Designing an antibody against a tetratricopeptide repeat protein

A helical surface that mixes charged and hydrophobic side chains poses a chemical problem: a binder must cover the nonpolar patches without stripping nearby charges of water and leaving them unpaired. Our target, a tetratricopeptide repeat protein from Cytophagaceae, or possibly one domain of it, offers such a surface. The binder is an antibody Fv. All structures and binding effects here are computed predictions, not measurements, and may be mistaken.

Target sequence: MNRREIILSEIKENPQNPFNYYLLAVEERSSGSITSSIEILYELKLNFPDYHPTYYTLAELLYQSDRNTEATSVAEEGIIKAKDLQLLKVSRELEQLILLND

Starting design: VH: QVQLQQSGAELARPGASVKLSCKATGYTFTNDYIQWVKQRPGQGMEWIGAIHLQMGFARYTQKFKGKATLTADKSSSTAFMQLRSLASEDSAVYYCARSGWPFNPNNKTYWGQGTTLTVSS VL: QAVVTQESALTTSPGETVTLTCRSSTGADLKGYFVNWVQEKPDHLFTGLIGGDSNRLPGVPARFSGSLIGDKAALTITGAQTEDEAIYFCALYDINTAVFGGGTKLTVL

The two are predicted to dock like this:
């Protein structure tokens, strides 16, 4: 069973766990399916808005795809979410991501 | 209660284009997809593609790339499918269906009543 | 471009258990797909029954269950009722696309 199939099996068994959807997005990215990865991360952001890893990875992919305005908007949303969750290190990492891609 | 209202029957000539609509009512529009399915007598159902109503992401089966174009108007909760270069094989009943994310196994789906397209030869 | 194969027709009786199957024409493993089941009743009344191979959707009667058995997906109706007479489609979803089966016409006599 390949890695993609293992991840899909975990989603089927535990559909309320955002981590498995995040792993699927990472798998699509590493296989070169960048558009699919971005769309999965947008779905993850909509369905699991408190799952903070989504924001950094989605913003990073959008910057790498020359979609800078959109990337900054996602990162700024992530900063707000991180502060609401009292995750100040995550908030700073997102701020640094914006600065590196200004 | 969620309902999908599809546009009325269409009669078209070969080579023309048609735009079919699918309006969602009775539900606050959120993270939803509209799928489109073609049904010809004796041929079962063919999945054409899907579009996210709010984000506008569209995906297509390879056969329908270049034939179908999916769009959405999130302010009216309406999805559209344009079919171009119509031919006799495009005569069918076309259904839309609303669902959440395809990889959520708990998605409730809602189906429209279908739109009959007839392409006269 | 996988073709999805279903029985064209099945007949059962009220109270009996019936199993409808769905497979890829290539015999490929279904673990890479999400298998959904949809019921069509007269006048184009479509109802989603099962999502993600085995998850019964909200409001669907408990007699409907979905599973993967070998290289097939199965929809089992335990204690069939006369109102279960319908056409049943499976659909195999991947990330990008979906493929529907031809449908099984279930008759309940």
């Amino acid at each position: 069973m390949n890695r993609r199939e293992i991840i899909l099996s975990e989603i089927k068994e535990n559909p309320q766990n955002p981590f498995n959807y995040y792993l699927l997005a990472v798998e699509e990215r590493s296989s070169g399916s960048i558009t699919s990865s971005i769309e999965i991360l947008y779905e993850l952001k909509l369905n699991f808005p408190d799952y903070h890893p989504t924001y950094y990875t989605l913003a990073e992919l959008l910057y790498q795809s020359d979609r800078n305005t959109e990337a900054t908007s996602v990162a700024e949303e992530g900063i707000i979410k991180a502060k609401d969750l009292q995750l100040l290190k995550v908030s700073r990492e997102l701020e640094q991501l914006i600065l590196l891609n200004d | 209660q969620v309902q999908l209202q599809q546009s009325g029957a269409e009669l078209a000539r070969p080579g023309a284009s048609v735009k079919l609509s699918c309006k969602a009512t009775g539900y606050t529009f959120t993270n939803d997809y509209i799928q489109w399915v073609k049904q010809r007598p004796g041929q079962g159902m063919e999945w054409i593609g899907a579009i996210h109503l709010q984000m506008g992401f569209a995906r297509y089966t390879q056969k329908f790339k270049g034939k179908a174009t999916l769009t959405a108007d999130k302010s009216s909760s309406t999805a559209f499918m344009q079919l171009r270069s119509l031919a006799s094989e495009d005569s069918a009943v076309y259904y839309c269906a609303r669902s959440g994310w395809p990889f959520n196994p708990n998605n409730k789906t809602y189906w429209g009543q279908g739109t009959t397209l007839t392409v006269s030869s | 471009q996988a073709v999805v194969t279903q029985e064209s027709a099945l007949t059962t009786s009220p109270g009996e258990t019936v199993t409808l199957t769905c497979r890829s024409s290539t015999g490929a493993d279904l673990k890479g797909y999400f298998v959904n089941w949809v019921q069509e009743k007269p006048d184009h009344l479509f109802t989603g029954l099962i999502g993600g191979d085995s998850n019964r959707l909200p409001g669907v009667p408990a007699r409907f269950s979905g599973s993967l058995i070998g290289d097939k997906a199965a929809l089992t109706i335990t204690g069939a009722q006369t109102e279960d007479e319908a056409i049943y489609f499976c659909a195999l979803y991947d990330i990008n696309t979906a493929v529907f089966g031809g449908g099984t016409k279930l008759t309940v006599l």

Binder residues carry H: for the heavy chain or L: for the light chain, and target residues have no prefix. Numbering is sequential along each chain.

In the starting model, CDR-H1 and CDR-H2 meet the helix bearing E39, Y42, E43 and L46. CDR-H3 reaches the region around Y21, and the light chain lies mainly against the first helix, including L8 and K12. Each trial mutates the current lead, initially this starting design, and is compared with it.

1. H:R59L, in CDR-H2, brings a large predicted loss. The arginine forms a salt bridge with E39, whereas the leucine variant cannot be placed on the target with confidence. Leucine is shorter and uncharged, so losing the partner for E39 is a plausible cause, though we have no reliable structure to inspect. The starting design remains the lead.

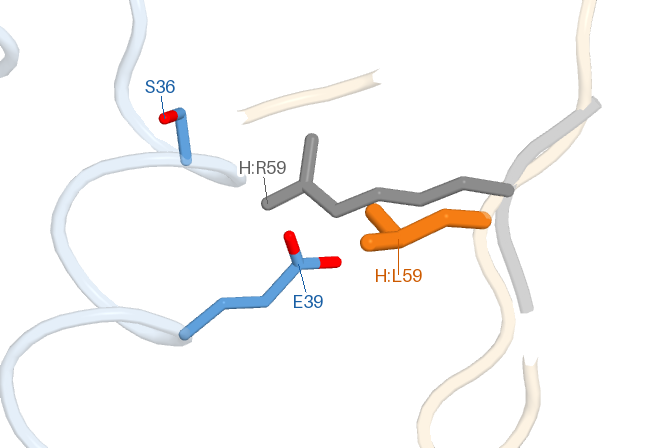
H:R59L beside S36 and E39, with the old side chain in gray, the new one in orange and target residues in blue. Each close-up shows one of several predicted models, with close polar atoms joined by dashes; the description keeps to bonds found in a majority of the models.

2. H:N106Y, in CDR-H3, is superior by the score and becomes the current lead. Asparagine only grazes P15. Tyrosine rests against it and hydrogen-bonds to the backbone of K12, using both its ring and its polarity. The whole pose also shifts: H:R59 adds a salt bridge to E43, H:H52 meets E43, and H:F103 packs against Y21, while H:W101 loses Y21, I40 and E43. The gain could come from this rearrangement as well as from the local contacts.

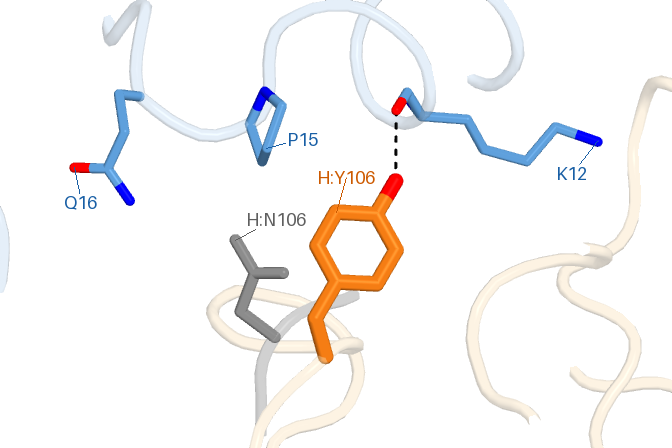
H:N106Y with target residues K12, P15 and Q16.

3. With L:N96I, in CDR-L3, predicted binding is sharply reduced. Asparagine sits loosely near R4, E28 and S36, while isoleucine presses against E28 and I40. Elsewhere, H:W101, H:P102 and L:I95 gain contacts, but H:H52, H:Q54 and H:F103 lose their packing on E43, L46 and Y21, respectively. A branched hydrocarbon may suit this polar corner poorly and disturb the heavy chain's fit. We keep the asparagine.

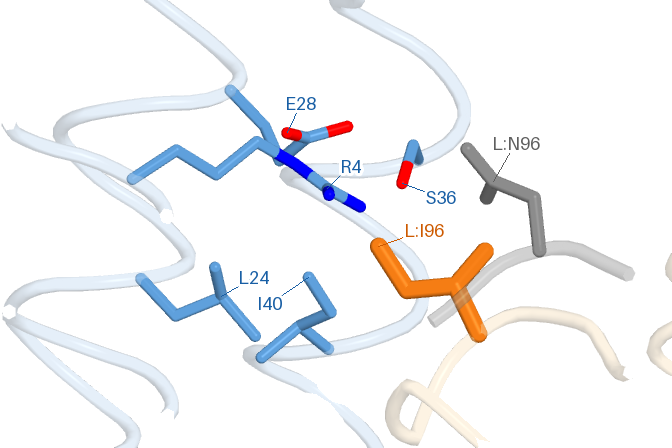
L:N96I among R4, L24, E28, S36 and I40.

4. H:R59Y is far inferior by the score, and the current lead stands. Arginine by now pairs with both E39 and E43. Tyrosine hydrogen-bonds to E39 and lies against it, and L:F34 gains contact with L8. A neutral hydroxyl, however, seems a poor substitute for a positive charge shared between neighboring carboxylates.

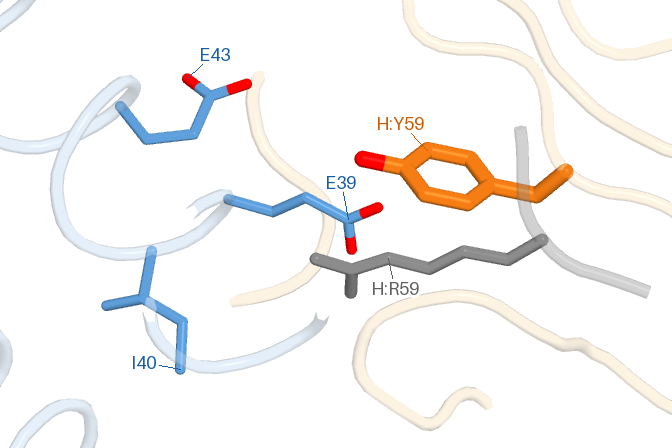
H:R59Y with E39, I40 and E43.

5. H:M55L, in CDR-H2, gives a predicted gain and is carried forward. In the current lead, methionine contacts only L46, whereas leucine fits against Y42, E43 and L46. Both side chains are hydrophobic and similar in size, so shape is the likely difference. The branched leucine appears to cover this patch of helix more fully.

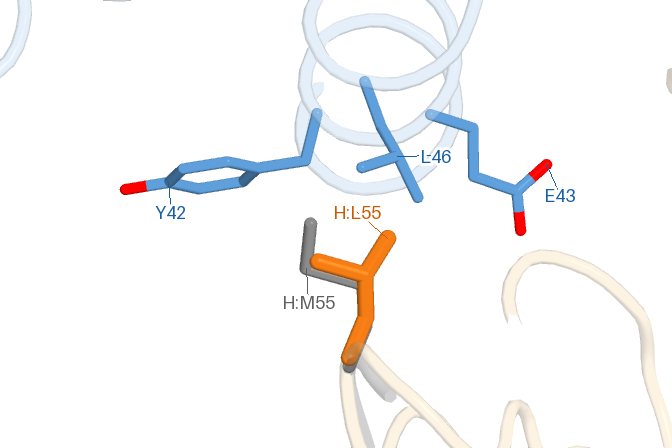
H:M55L against Y42, E43 and L46.

6. Shortening the same side chain, H:L55A, causes a large predicted loss. Alanine gives up Y42 and E43 and scarcely reaches L46. A lone methyl group presumably leaves uncovered the surface that leucine buries. Leucine stays.

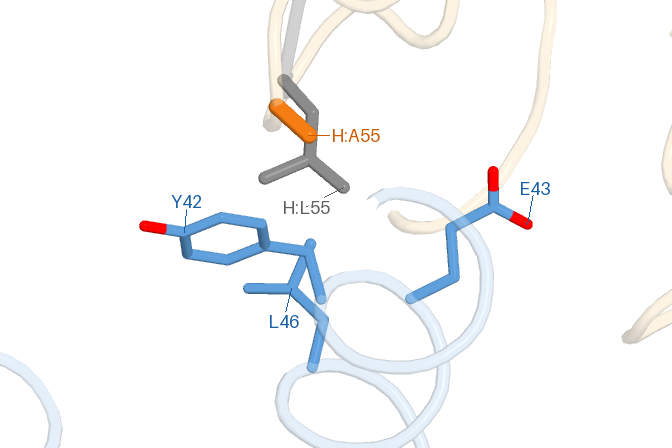
H:L55A with Y42, E43 and L46.

7. Predicted binding is reduced by H:N104D, in CDR-H3, so it is not adopted. Asparagine brushes N47, and aspartate has no persistent target contact. So faint a contact hardly explains the result. An added negative charge may be unwelcome near an acidic helix, or it may alter the loop.

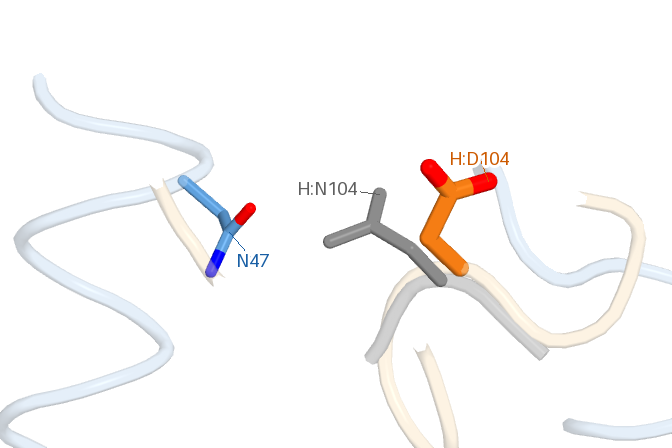
H:N104D near N47.

8. H:P102I, also in CDR-H3, improves predicted binding and joins the current lead. Proline makes only marginal contact with Y21. Isoleucine packs against that residue and forms a hydrogen bond to it through the binder's backbone, while L:I95 gains contact with E28. Proline lacks a backbone NH and restricts loop geometry, so replacing it may allow the hydrogen bond as well as supplying more nonpolar surface.

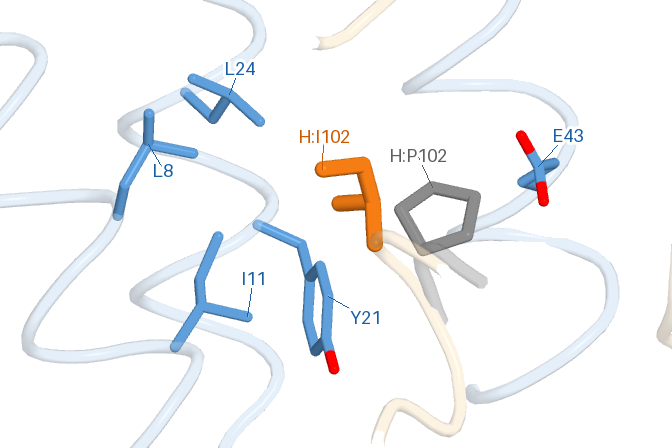
H:P102I with L8, I11, Y21, L24 and E43.

9. H:Y106K leaves predicted binding essentially unchanged. Lysine loses the hydrogen bond to the K12 backbone and retains only a glancing contact with P15. The tyrosine's own contacts therefore seem dispensable in this design, which cautions against crediting them with the gain in trial 2. With no advantage to lysine, tyrosine is retained.

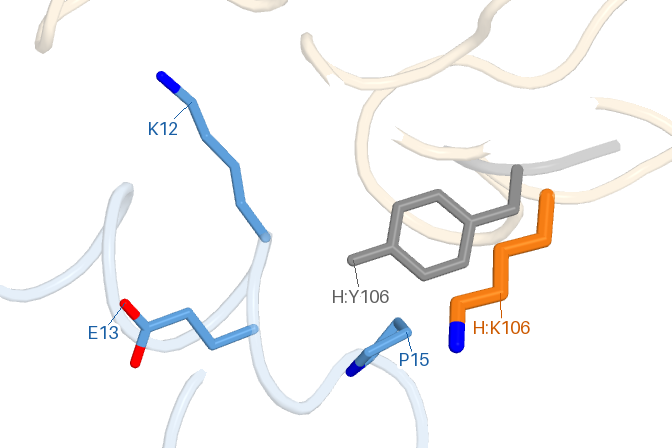
H:Y106K beside K12, E13 and P15.

10. H:T30S, in CDR-H1, is about level with the current lead by the score. Threonine just reaches L46, and serine makes no lasting contact. The missing methyl group probably contributes little at this edge of the interface. Threonine remains.

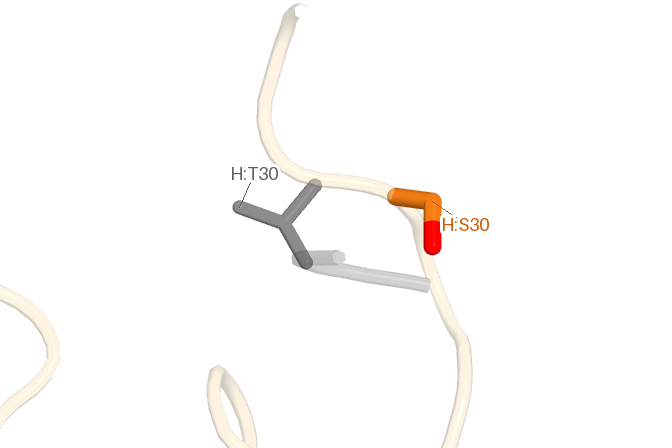
H:T30S, with no target residue close enough to be drawn.

11. For L:D53T, in CDR-L2, there is no clear predicted gain or loss, and the lead is kept. Aspartate lies against K12 and forms a salt bridge with it, while threonine hardly meets it. The attraction may be offset by the cost of taking both charges partly out of water. A salt bridge in a model need not be an important one.

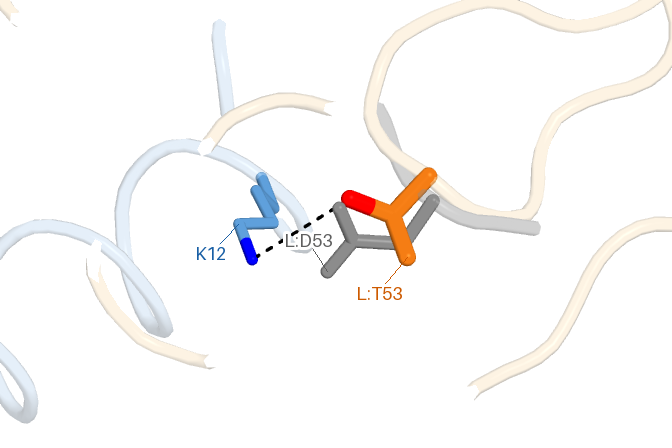
L:D53T next to K12.

12. H:R59I is inferior by the score and is set aside. Both salt bridges, to E39 and E43, disappear, and isoleucine finds no stable contact in their place. L:I95 also loses L24, although L:D29 is relieved of its close approach to the like-charged E5. Leucine, tyrosine and isoleucine all lack arginine's charge and all fall short, which supports a role for charge pairing here.

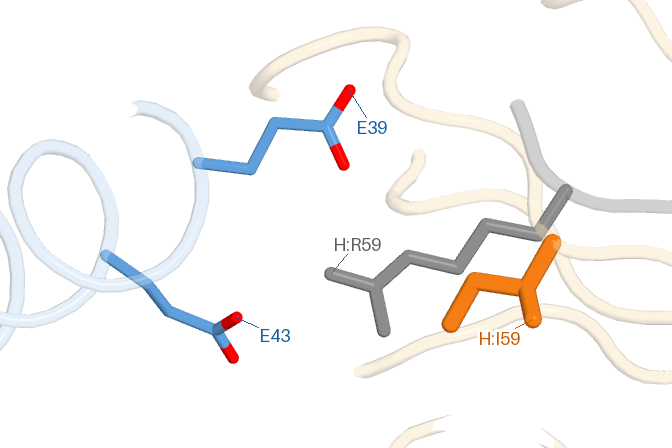
H:R59I with E39 and E43.

13. Predicted binding is much the same after L:K31N, in CDR-L1. Lysine and asparagine both rest against M1, at the end of the target chain. This contact apparently needs neither a long side chain nor a positive charge. The current lead keeps its lysine.

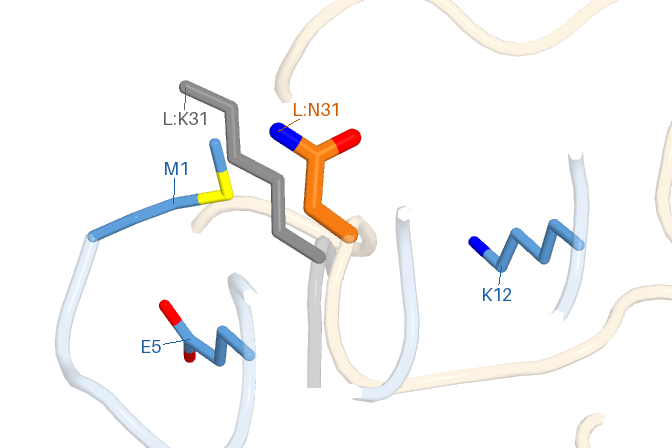
L:K31N with M1, E5 and K12.

14. H:F103Y, in CDR-H3, produces a large predicted loss. In the current lead, phenylalanine nestles among Y21, I40, E43, L44, N47 and F48. Tyrosine contacts only Y21 and L24, and the hydrogen bonds from H:I102 to Y21 and from H:Y106 to K12 are lost. The likely explanation is that this largely hydrophobic pocket has no room or partner for a hydroxyl, so the ring moves and unsettles the loop. Phenylalanine is kept.

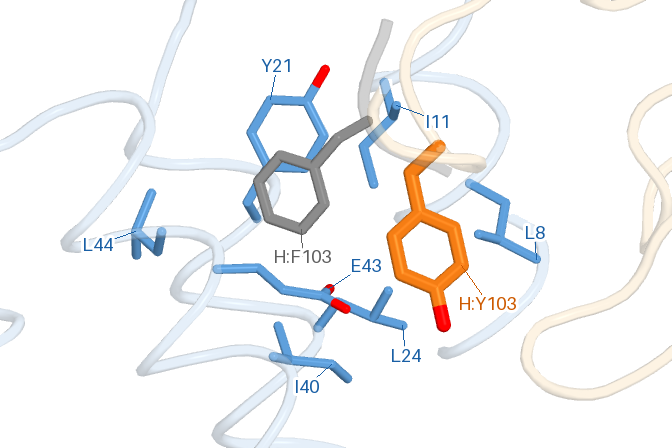
H:F103Y among L8, I11, Y21, L24, I40, E43 and L44.

15. H:L55Y reduces predicted binding, and leucine remains. Tyrosine still packs against Y42 and L46 and adds a hydrogen bond to the Y42 backbone, but it loses contact with E43. Taken with methionine and alanine, this suggests that a compact, branched shape matters more here than extra bulk or an extra hydrogen bond.

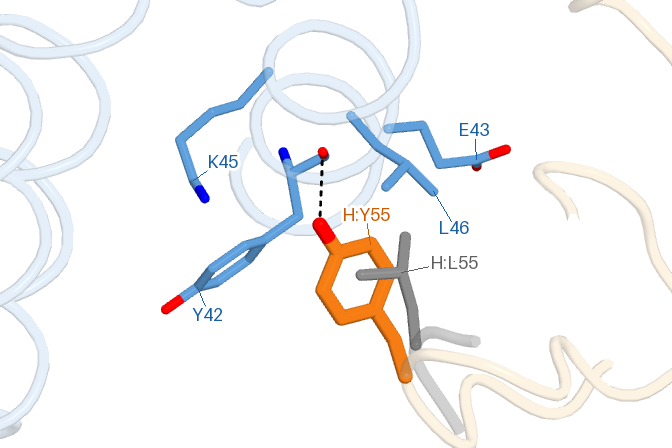
H:L55Y with Y42, E43, K45 and L46.

The best design overall carries H:N106Y, H:M55L and H:P102I. It is far superior to the start by the score, and its interface is predicted with confidence.

Final design: VH: QVQLQQSGAELARPGASVKLSCKATGYTFTNDYIQWVKQRPGQGMEWIGAIHLQLGFARYTQKFKGKATLTADKSSSTAFMQLRSLASEDSAVYYCARSGWIFNPYNKTYWGQGTTLTVSS VL: QAVVTQESALTTSPGETVTLTCRSSTGADLKGYFVNWVQEKPDHLFTGLIGGDSNRLPGVPARFSGSLIGDKAALTITGAQTEDEAIYFCALYDINTAVFGGGTKLTVL

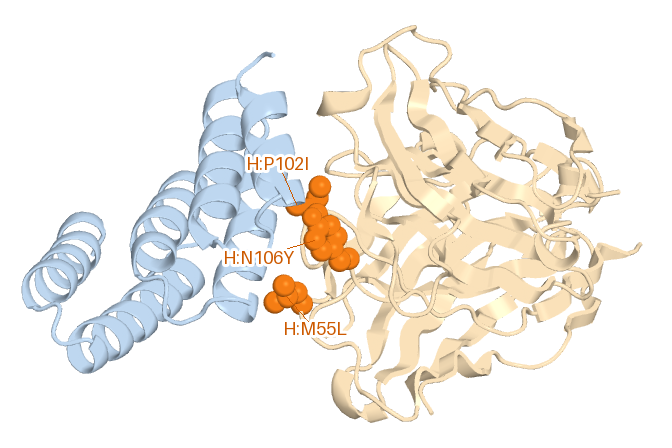
The final complex, with the target in pale blue, the binder in pale orange and side chains that differ from the start as orange spheres.

What does this target want from a binder? The predictions favor arginine at H:59 to pair with E39 and E43, leucine at H:55 to cover Y42, E43 and L46, and phenylalanine at H:103 in the pocket lined by Y21, I40, L44 and F48. Beside that ring, they prefer isoleucine to proline at H:102, where both side chain and backbone engage Y21. Tyrosine serves at H:106, though lysine does about as well in the later design, and H:30, L:31 and L:53 tolerate the replacements tried.

The predictions argue against an uncharged residue at H:59, a very small or bulky one at H:55, a hydroxyl on the H:103 ring, aspartate at H:104 and isoleucine at L:96. Overall, they favor a positive charge at the paired glutamates and closely fitted nonpolar side chains on the neighboring hydrophobic patches.